How does a binder grip a surface that mixes oily side chains with charges of both signs? This site on UreG, a urease accessory protein from Staphylococcus aureus, sets a helical patch bearing tyrosine, proline, leucine and valine among lysines and acidic residues. Covering the patch can release water favorably, but polar groups covered along with it need new partners.

The target sequence: MANPIKIGIGGPVGAGKTQLIEKVVKRLSKEMSIGVITNDIYTKEDEKILVNSGVLPESRIIGVETGGCPHTAIREDASMNFAAIDELLERHDDIELIFIESGGDNLAATFSPELVDFSIYIIDVAQGEKIPRKGGQGMIKSDFFVINKTDLAPYVGASLEQMAEDTKVFRGKRPFTFTNLKTDEGLDEVIDWIERDTLLKGLS

The starting binder, a nanobody: QLQLVESGGGLVQAGGSLRLSCTASGSTYLSGWFRQGPGKEREFVAVIDLDDGDTYYVDSVKGRFTISRDNAKNTLYLQMNSLKSEDTAVYYCAASINPYNLEIYWGKGTRVTVSS

A model of the two together, with the target as the first chain:
């Protein structure tokens, strides 16, 4: 495959973006050639987390330092991310799938349609009970939506049933799931969506 | 079975401060505070995730209350500043011991009374 599928992972800091990538990559890298691009403000901390996890060789992970403009780096001026894609493909011309993790911490961030083919947006239960009333374009228009940290629901008084109903109102037919990435609950739904709806795996 | 013991409650004037403590008999991964005012249902106040240190608060206490943990002592704290009469309640410590079992263990509570 000369043209990998690019999947953007967006969402606020602390929602679980890097953890989702780690868990998905651990499952998919056994059968696919994968690269990852992270967008960090100053320290490449998400790149270091992924490298230290051992889920991929370091050569398949590139950190982009965005400075104070992490939202711009995935949307209005994606030149560093395009360069990172080119570098990944130069290192490994057999890459079939690239994850691009957003930096930043707001609910409005979206990926340029020229940069990614599909997008996943992730929030946590504590941020999200009123998301349909506060939601940004990333939550509403992402191709897949993840509501993480379901173990917090009984503490923060969040109704997962109510959140699901509200999410259906704002997303219509666009899919979503709940996860607890500490236990991998819900992870199969994310992986099934990636395999079924992005990778066209019927071509094997 | 996990045992949780609260302390530090008492009578305090409005605008004052109080620190609650909760000592756990074993390891926890989510720990928090709930409160029950007169004639009301128990309500969430604050929780800390001990795996990553993230904290979460009910809106009415944000900026006034701070949850923290001393891991060496298995002790959870709630620092309550700028107290108001509506903060009057029995405060309960709550905890879960692992992410595969979401059961919540409860302390017996400590009373906080905020006078005008």
């Amino acid at each position: 495959m000369a043209n990998p599928i690019k999947i953007g992972i967006g969402g606020p800091v602390g929602a679980g973006k890097t953890q989702l990538i780690e868990k998905v990559v651990k499952r998919l890298s056994k059968e696919m050639s994968i690269g990852v691009i992270t967008n960090d403000i100053y320290t490449k901390e998400d790149e270091k987390i992924l490298v230290n996890s051992g889920v991929l060789p370091e050569s398949r992970i590139i950190g982009v330092e965005t400075g104070g403009c992490p939202h711009t780096a995935i949307r209005e001026d994606a030149s560093m991310n395009f360069a990172a894609i080119d570098e990944l493909l130069e290192r490994h011309d057999d890459i079939e799938l690239i994850f691009i993790e957003s930096g930043g911490d707001n609910l409005a961030a979206t990926f340029s349609p020229e940069l990614v083919d599909f997008s996943i947006y992730i929030i946590d239960v504590a941020q999200g009970e009123k998301i349909p009333r506060k939601g940004g374009q990333g939550m509403i228009k992402s191709d897949f939506f993840v509501i993480n940290k379901t173990d917090l629901a009984p503490y923060v008084g969040a109704s997962l049933e109510q959140m699901a109903e509200d999410t259906k109102v704002f997303r219509g037919k666009r899919p979503f799931t709940f996860t607890n990435l500490k236990t991998d609950e819900g992870l199969d739904e994310v992986i099934d969506w990636i395999e079924r709806d992005t990778l066209l795996k019927g071509l094997s | 079975q996990l045992q949780l013991v609260e302390s530090g409650g008492g009578l305090v004037q409005a605008g004052g401060s109080l620190r609650l403590s909760c000592t756990a008999s074993g390891s926890t991964y989510l720990s928090g505070w709930f409160r029950q005012g007169p004639g009301k249902e128990r309500e969430f106040v604050a929780v800390i995730d001990l795996d990553d240190g993230d904290t979460y608060y009910v809106d009415s206490v944000k900026g006034r209350f701070t949850i923290s943990r001393d891991n060496a002592k298995n002790t959870l704290y709630l620092q309550m500043n700028s107290l108001k009469s509506e903060d009057t309640a029995v405060y309960y410590c709550a905890a879960s011991i692992n992410p595969y079992n979401l059961e919540i263990y409860w302390g017996k509570g400590t009373r906080v009374t905020v006078s005008s």

Numbering runs sequentially along each chain and follows no antibody scheme. All structures and binding outcomes here are computed, and none is measured. Each mutant is made from the running best, initially the starting nanobody, and compared with it.

## Positions 54, 97 and 104

Do D to E at position 54, I to L at position 97 and I to L at position 104 make a weaker or stronger partner? Weaker, the prediction says. Binder D54 forms a salt bridge with target K149, whereas the longer E54 finds no lasting partner. Position 97 stays off the target, and 104 still rests against target P154 and Y155. The lost bridge is a suspect, but the mutations cannot be separated.

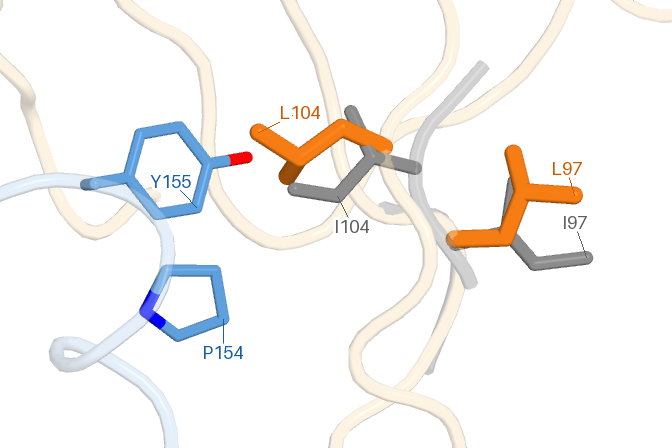
I to L at positions 104 and 97, with old side chains gray, new ones orange, and target P154 and Y155 blue. Only one of the repeated predictions is pictured each time, with dashes for its possible hydrogen bonds; the text counts only contacts that most of the models share.

## Position 102

Can you tell me whether L to Y at position 102 loses or gains affinity? Neither, as modelled, so leucine stays. Leucine touches only target D151, while tyrosine also reaches P154 and hydrogen bonds to T150 and E185. Binder Y29, however, loses its hydrogen bond to target D151, so gains and losses may cancel.

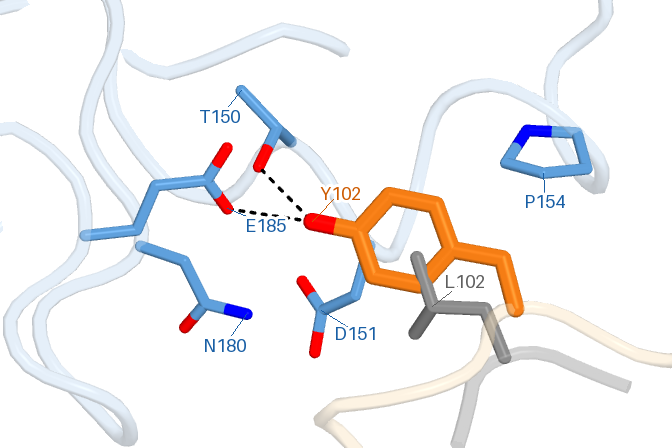
L to Y at position 102, beside target T150, D151, P154 and E185.

## Positions 31, 102 and 104

What is your view: do S to M at position 31, L to R at position 102 and I to L at position 104 make the binder stick better? Yes, predicted binding improves greatly, and all three are carried forward.

Binder R102 keeps leucine's contact with target D151, adds P154 and forms a salt bridge with E185. Binder M31 grazes target Y155, where serine has no stable contact, and position 104 keeps its partners. Backbone hydrogen bonds also appear from binder L30 to target Y155 and from binder P99 to target N180. No single mutation can claim the credit.

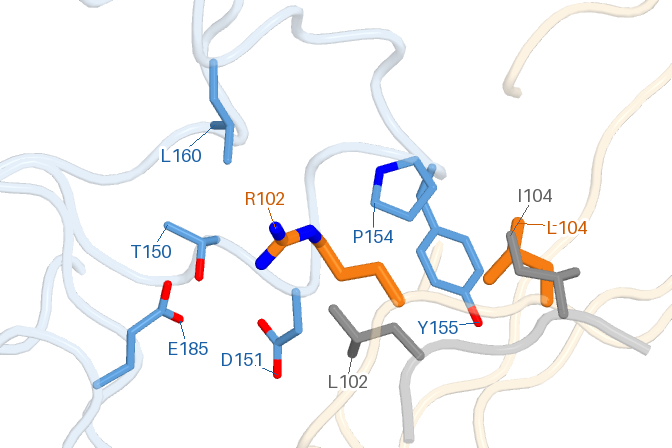
L to R at position 102 and I to L at position 104, near target D151, P154, Y155 and E185.

## Position 47

Is the mutant with V to M at position 47 a weaker or stronger partner? Far weaker, by prediction. Valine sits against target Y155, and with methionine the complex cannot be placed reliably. Perhaps the longer chain crowds that ring, but there are no new contacts to inspect.

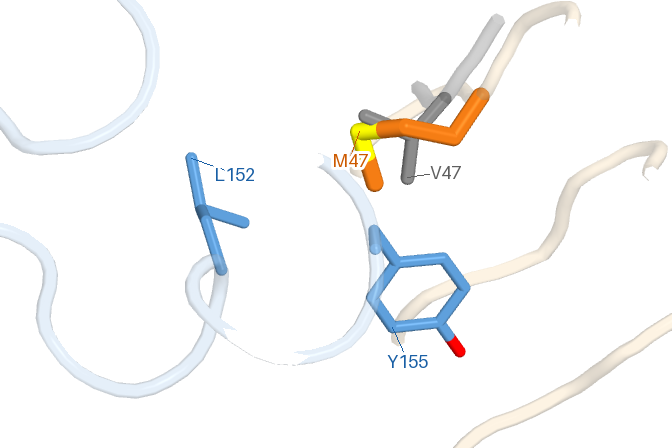
V to M at position 47, with target L152 and Y155.

## Position 54

Does D to R at position 54 lose or gain affinity? It gains predicted affinity and joins the running best. Arginine gives up the salt bridge to target K149, even bringing a like charge close, but lies against target loop residues V13 and G14. Meanwhile binder D52 pairs with that lysine. The new packing plausibly helps while a neighboring acid looks after the charge.

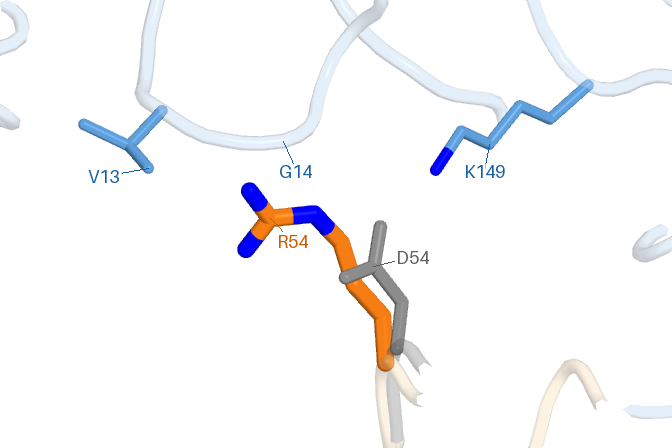
D to R at position 54, with target V13, G14 and K149.

## Position 100

Would you expect Y to T at position 100 to make the binder stick better? No, computed binding worsens. Both residues touch target T183, but target K182 loses its packing with binder Y29 and its salt bridge with binder D51. The large ring may help organize the neighborhood.

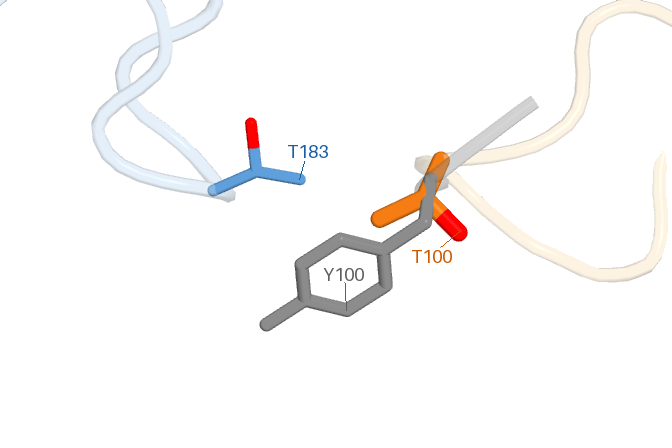
Y to T at position 100, beside target T183.

## Positions 31, 54 and 102

Do M to S at position 31, R to D at position 54 and R to L at position 102 give a weaker or stronger partner? Far weaker, the calculation suggests. Positions 31 and 102 keep their present contacts, while 54 trades target V13 and G14 for the K149 bridge. Binder Y29 and P99 lose hydrogen bonds, and binder D52 its salt bridge. These reversions undo earlier gains without showing each one's share.

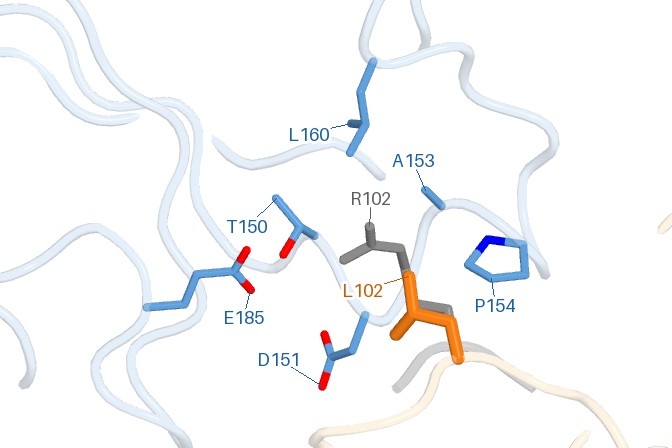
R to L at position 102, near target D151, P154 and E185.

## Positions 54, 96 and 104

Who can say whether R to E at position 54, S to T at position 96 and L to P at position 104 lose or gain affinity? They lose heavily in the prediction, and no dependable bound structure emerges. Binder S96 and L104 both ordinarily engage target Y155, so an added branch or a rigid proline could disturb that grip, though the new acid may also contribute.

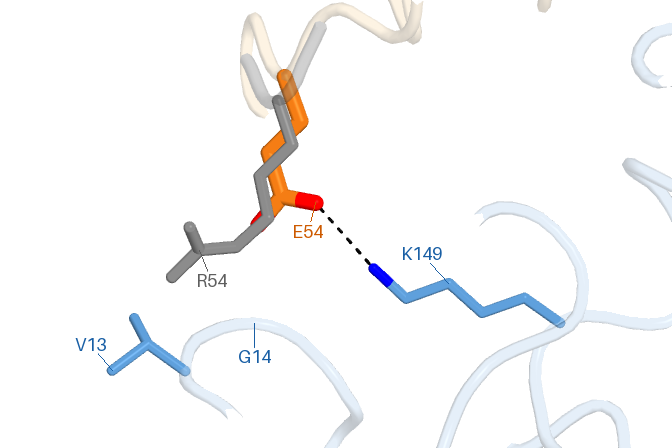
R to E at position 54, with target V13, G14 and K149.

## Position 47 again

Does V to F at position 47 make the binder stick better? No, modelled binding is far worse, with no trustworthy arrangement of the complex. Two larger hydrophobic residues now fare alike, suggesting that the space beside target Y155 fits valine with little to spare.

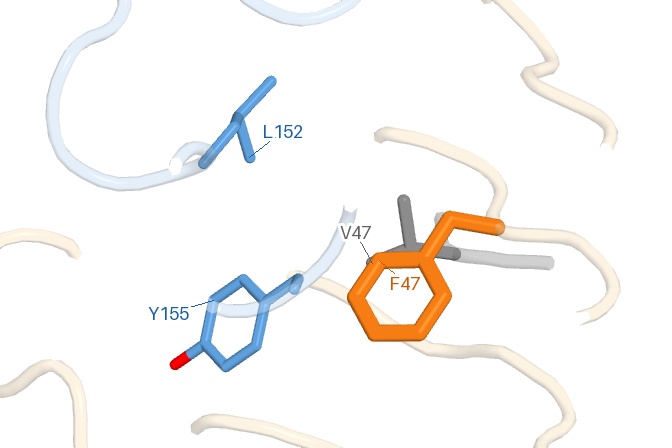
V to F at position 47, with target L152 and Y155.

## Positions 54, 97 and 102

Is the binder weaker or stronger with R to E at position 54, I to L at position 97 and R to L at position 102? Much weaker, as computed. Position 54 lets go of target V13 and G14, position 102 loses target P154, and 97 remains out of contact. Binder D52 also loses its bridge to target K149. The cost could come from several places.

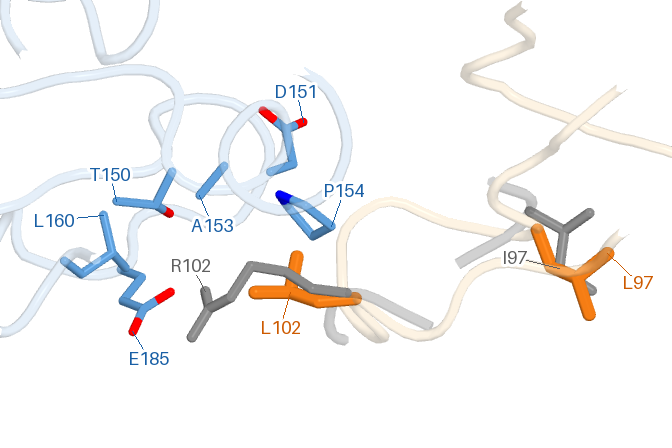
R to L at position 102 and I to L at position 97, with target D151, P154 and E185.

## Position 56

Can you tell me whether Y to F at position 56 loses or gains affinity? It loses a great deal of predicted affinity. The ring still meets target A126 and L152, but without the hydroxyl it cannot hydrogen bond to K149. Elsewhere, binder D51 and P99 lose polar links, although binder Y29 and R54 gain some. That one hydroxyl seems to be an anchor.

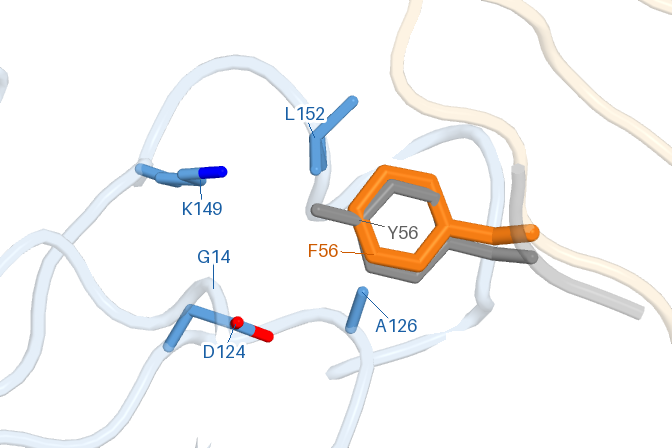
Y to F at position 56, among target A126, K149 and L152.

## Position 102 again

In your view, does R to M at position 102 make the binder stick better? No, predicted binding stays roughly level, and arginine remains. Methionine keeps the contact with target P154 and exchanges D151 for T150. A long neutral chain apparently serves as well here as a positive one.

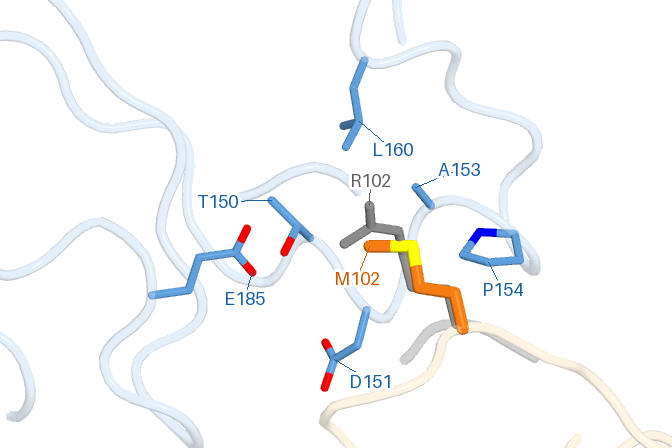
R to M at position 102, beside target T150, D151 and P154.

## Positions 51, 52 and 56

Do D to E at position 51, D to Q at position 52 and Y to F at position 56 make a weaker or stronger partner? Far weaker by prediction, with the binding geometry left uncertain. The original aspartates pair with target K182 and K149, respectively. Since the mutation at 56 is very costly alone, we cannot judge the other two.

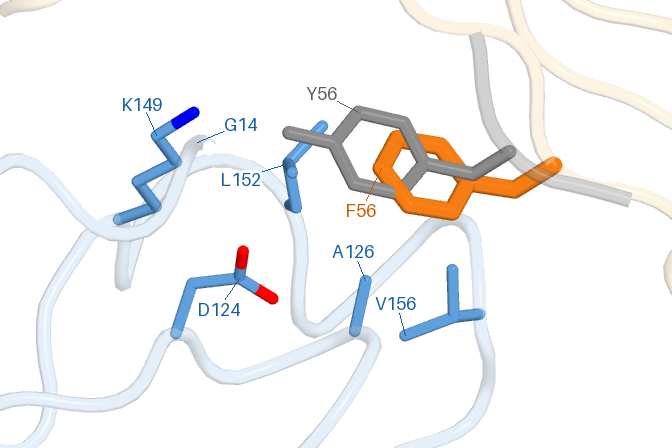
Y to F at position 56, with target A126, K149, L152 and V156.

## Position 54 again

Does R to E at position 54, by itself, lose or gain affinity? It loses, according to the calculation. Arginine's packing against target V13 and G14 dwindles to a faint brush with G14 and K149, and no salt bridge forms. An opposite charge nearby does not guarantee a pairing.

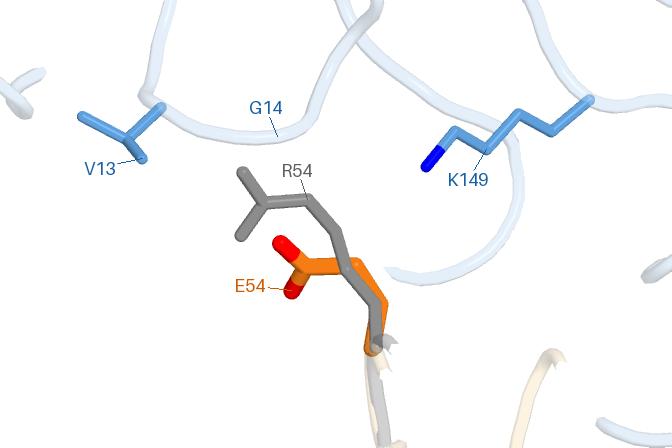
R to E at position 54, near target V13, G14 and K149.

## Another look at position 102

Would you say R to Y at position 102 makes the binder stick better? Yes, predicted binding improves slightly, and this mutant becomes the running best. Tyrosine gives up target P154, lies against T150 and D151, and hydrogen bonds to T150, N180 and E185. A rigid ring with a hydroxyl seems suited to this polar corner. Recall that it only ties with leucine in the starting nanobody, so its value may depend on its surroundings.

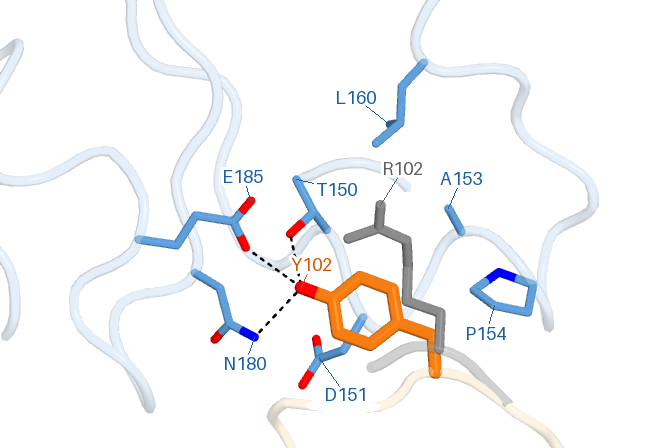
R to Y at position 102, among target T150, D151, N180 and E185.

## Positions 31, 54 and 96

Is the binder weaker or stronger with M to P at position 31, R to H at position 54 and S to V at position 96? Weaker, as modelled. Proline still skims target Y155, and histidine retains target V13 and G14. Valine keeps the backbone hydrogen bond to target Y155 but replaces serine's side-chain bond with packing. Polar links to target D151, K182 and E185 also vanish as others form, so the blame cannot be assigned.

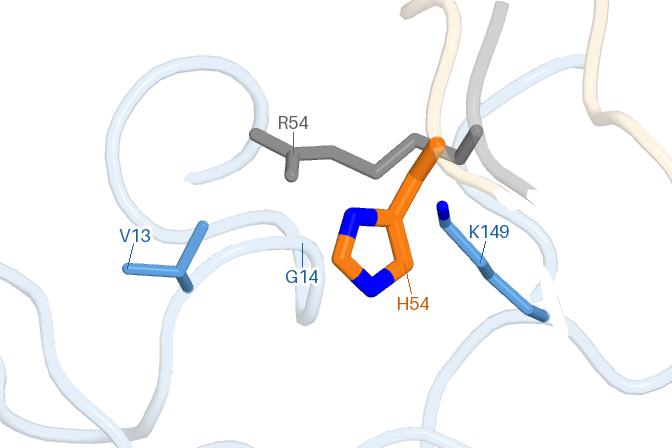
R to H at position 54, with target V13, G14 and K149.

## Position 95

Who can tell me whether A to M at position 95 loses or gains affinity? It loses computed affinity. Either side chain only just reaches target Y155, and binder Y29 and R54 even gain hydrogen bonds. The contacts do not explain this result.

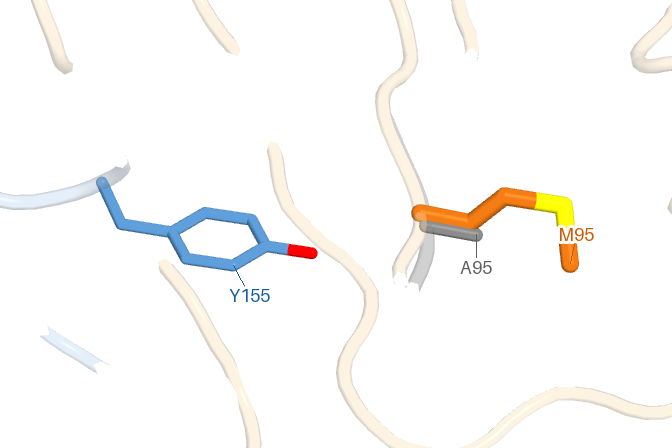
A to M at position 95, beside target Y155.

## Position 96

Does S to W at position 96 make the binder stick better? No, predicted binding is far worse, and no convincing complex forms. Serine holds target Y155 through both backbone and side-chain hydrogen bonds. Tryptophan removes the hydroxyl and probably needs more room than exists.

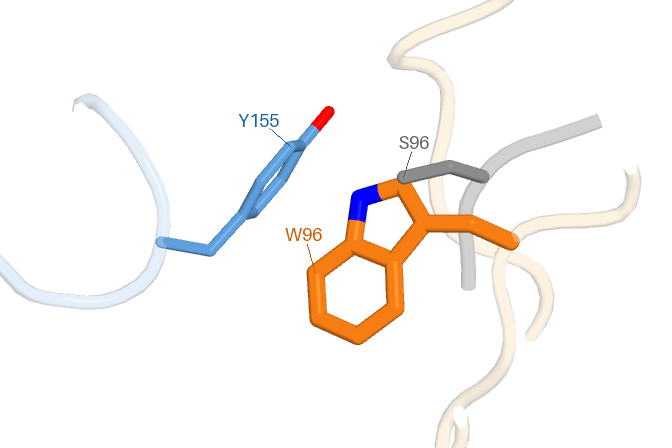
S to W at position 96, beside target Y155.

## Another look at position 54

Is the mutant with R to Q at position 54 a weaker or stronger partner? Neither, by prediction, so arginine stays. Glutamine exchanges the packing against target V13 and G14 for a hydrogen bond to K149, without the like-charge repulsion. Since both acids trail arginine, avoiding negative charge here may matter more than supplying positive charge.

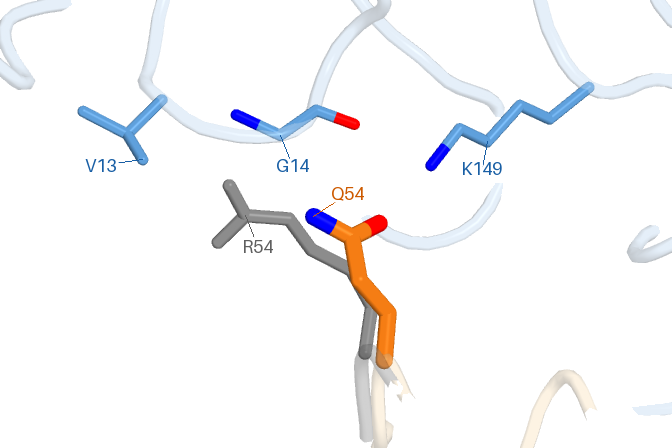
R to Q at position 54, with target V13, G14 and K149.

## What this target wants

The best design overall carries S to M at position 31, D to R at position 54, L to Y at position 102 and I to L at position 104. It is predicted to bind far better than the start, with a confidently modelled interface.

Its sequence: QLQLVESGGGLVQAGGSLRLSCTASGSTYLMGWFRQGPGKEREFVAVIDLDDGRTYYVDSVKGRFTISRDNAKNTLYLQMNSLKSEDTAVYYCAASINPYNYELYWGKGTRVTVSS

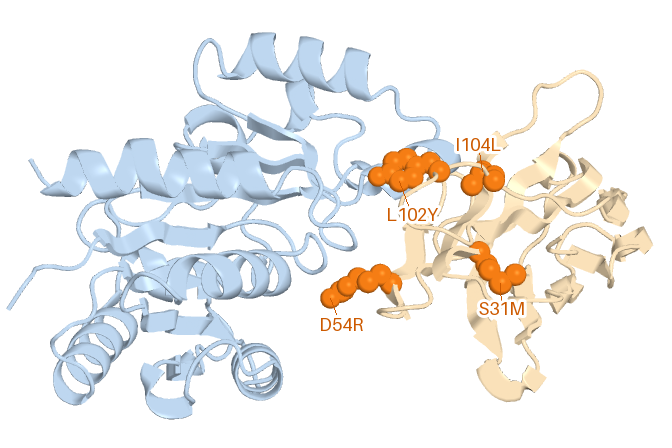
The whole final complex, with the target pale blue, the binder pale orange, and side chains that differ from the start as orange spheres.

The predictions favor a close fit around target Y155, supplied by the binder's hydrophobic L30, F34, F44, V47 and L104 and its hydrogen-bonding S96. They favor keeping valine at 47, alanine at 95 and serine at 96, since every larger replacement tried alone does worse.

Around that center, they favor polar partners. Binder Y56 offers its hydroxyl to target K149, binder D49 and D51 pair with target K182, and binder Y29 hydrogen bonds to target D151. At binder position 100, tyrosine is preferred to threonine. At 102, tyrosine has a slight edge over arginine, which methionine matches, and at 54 either arginine or glutamine serves. Binder M31 and L104 belong to the best design, but their separate worth is untested.

The choices to avoid, as far as the predictions go, are extra bulk at binder positions 47, 95 and 96, an acid at 54, and the loss of the hydroxyl at 56.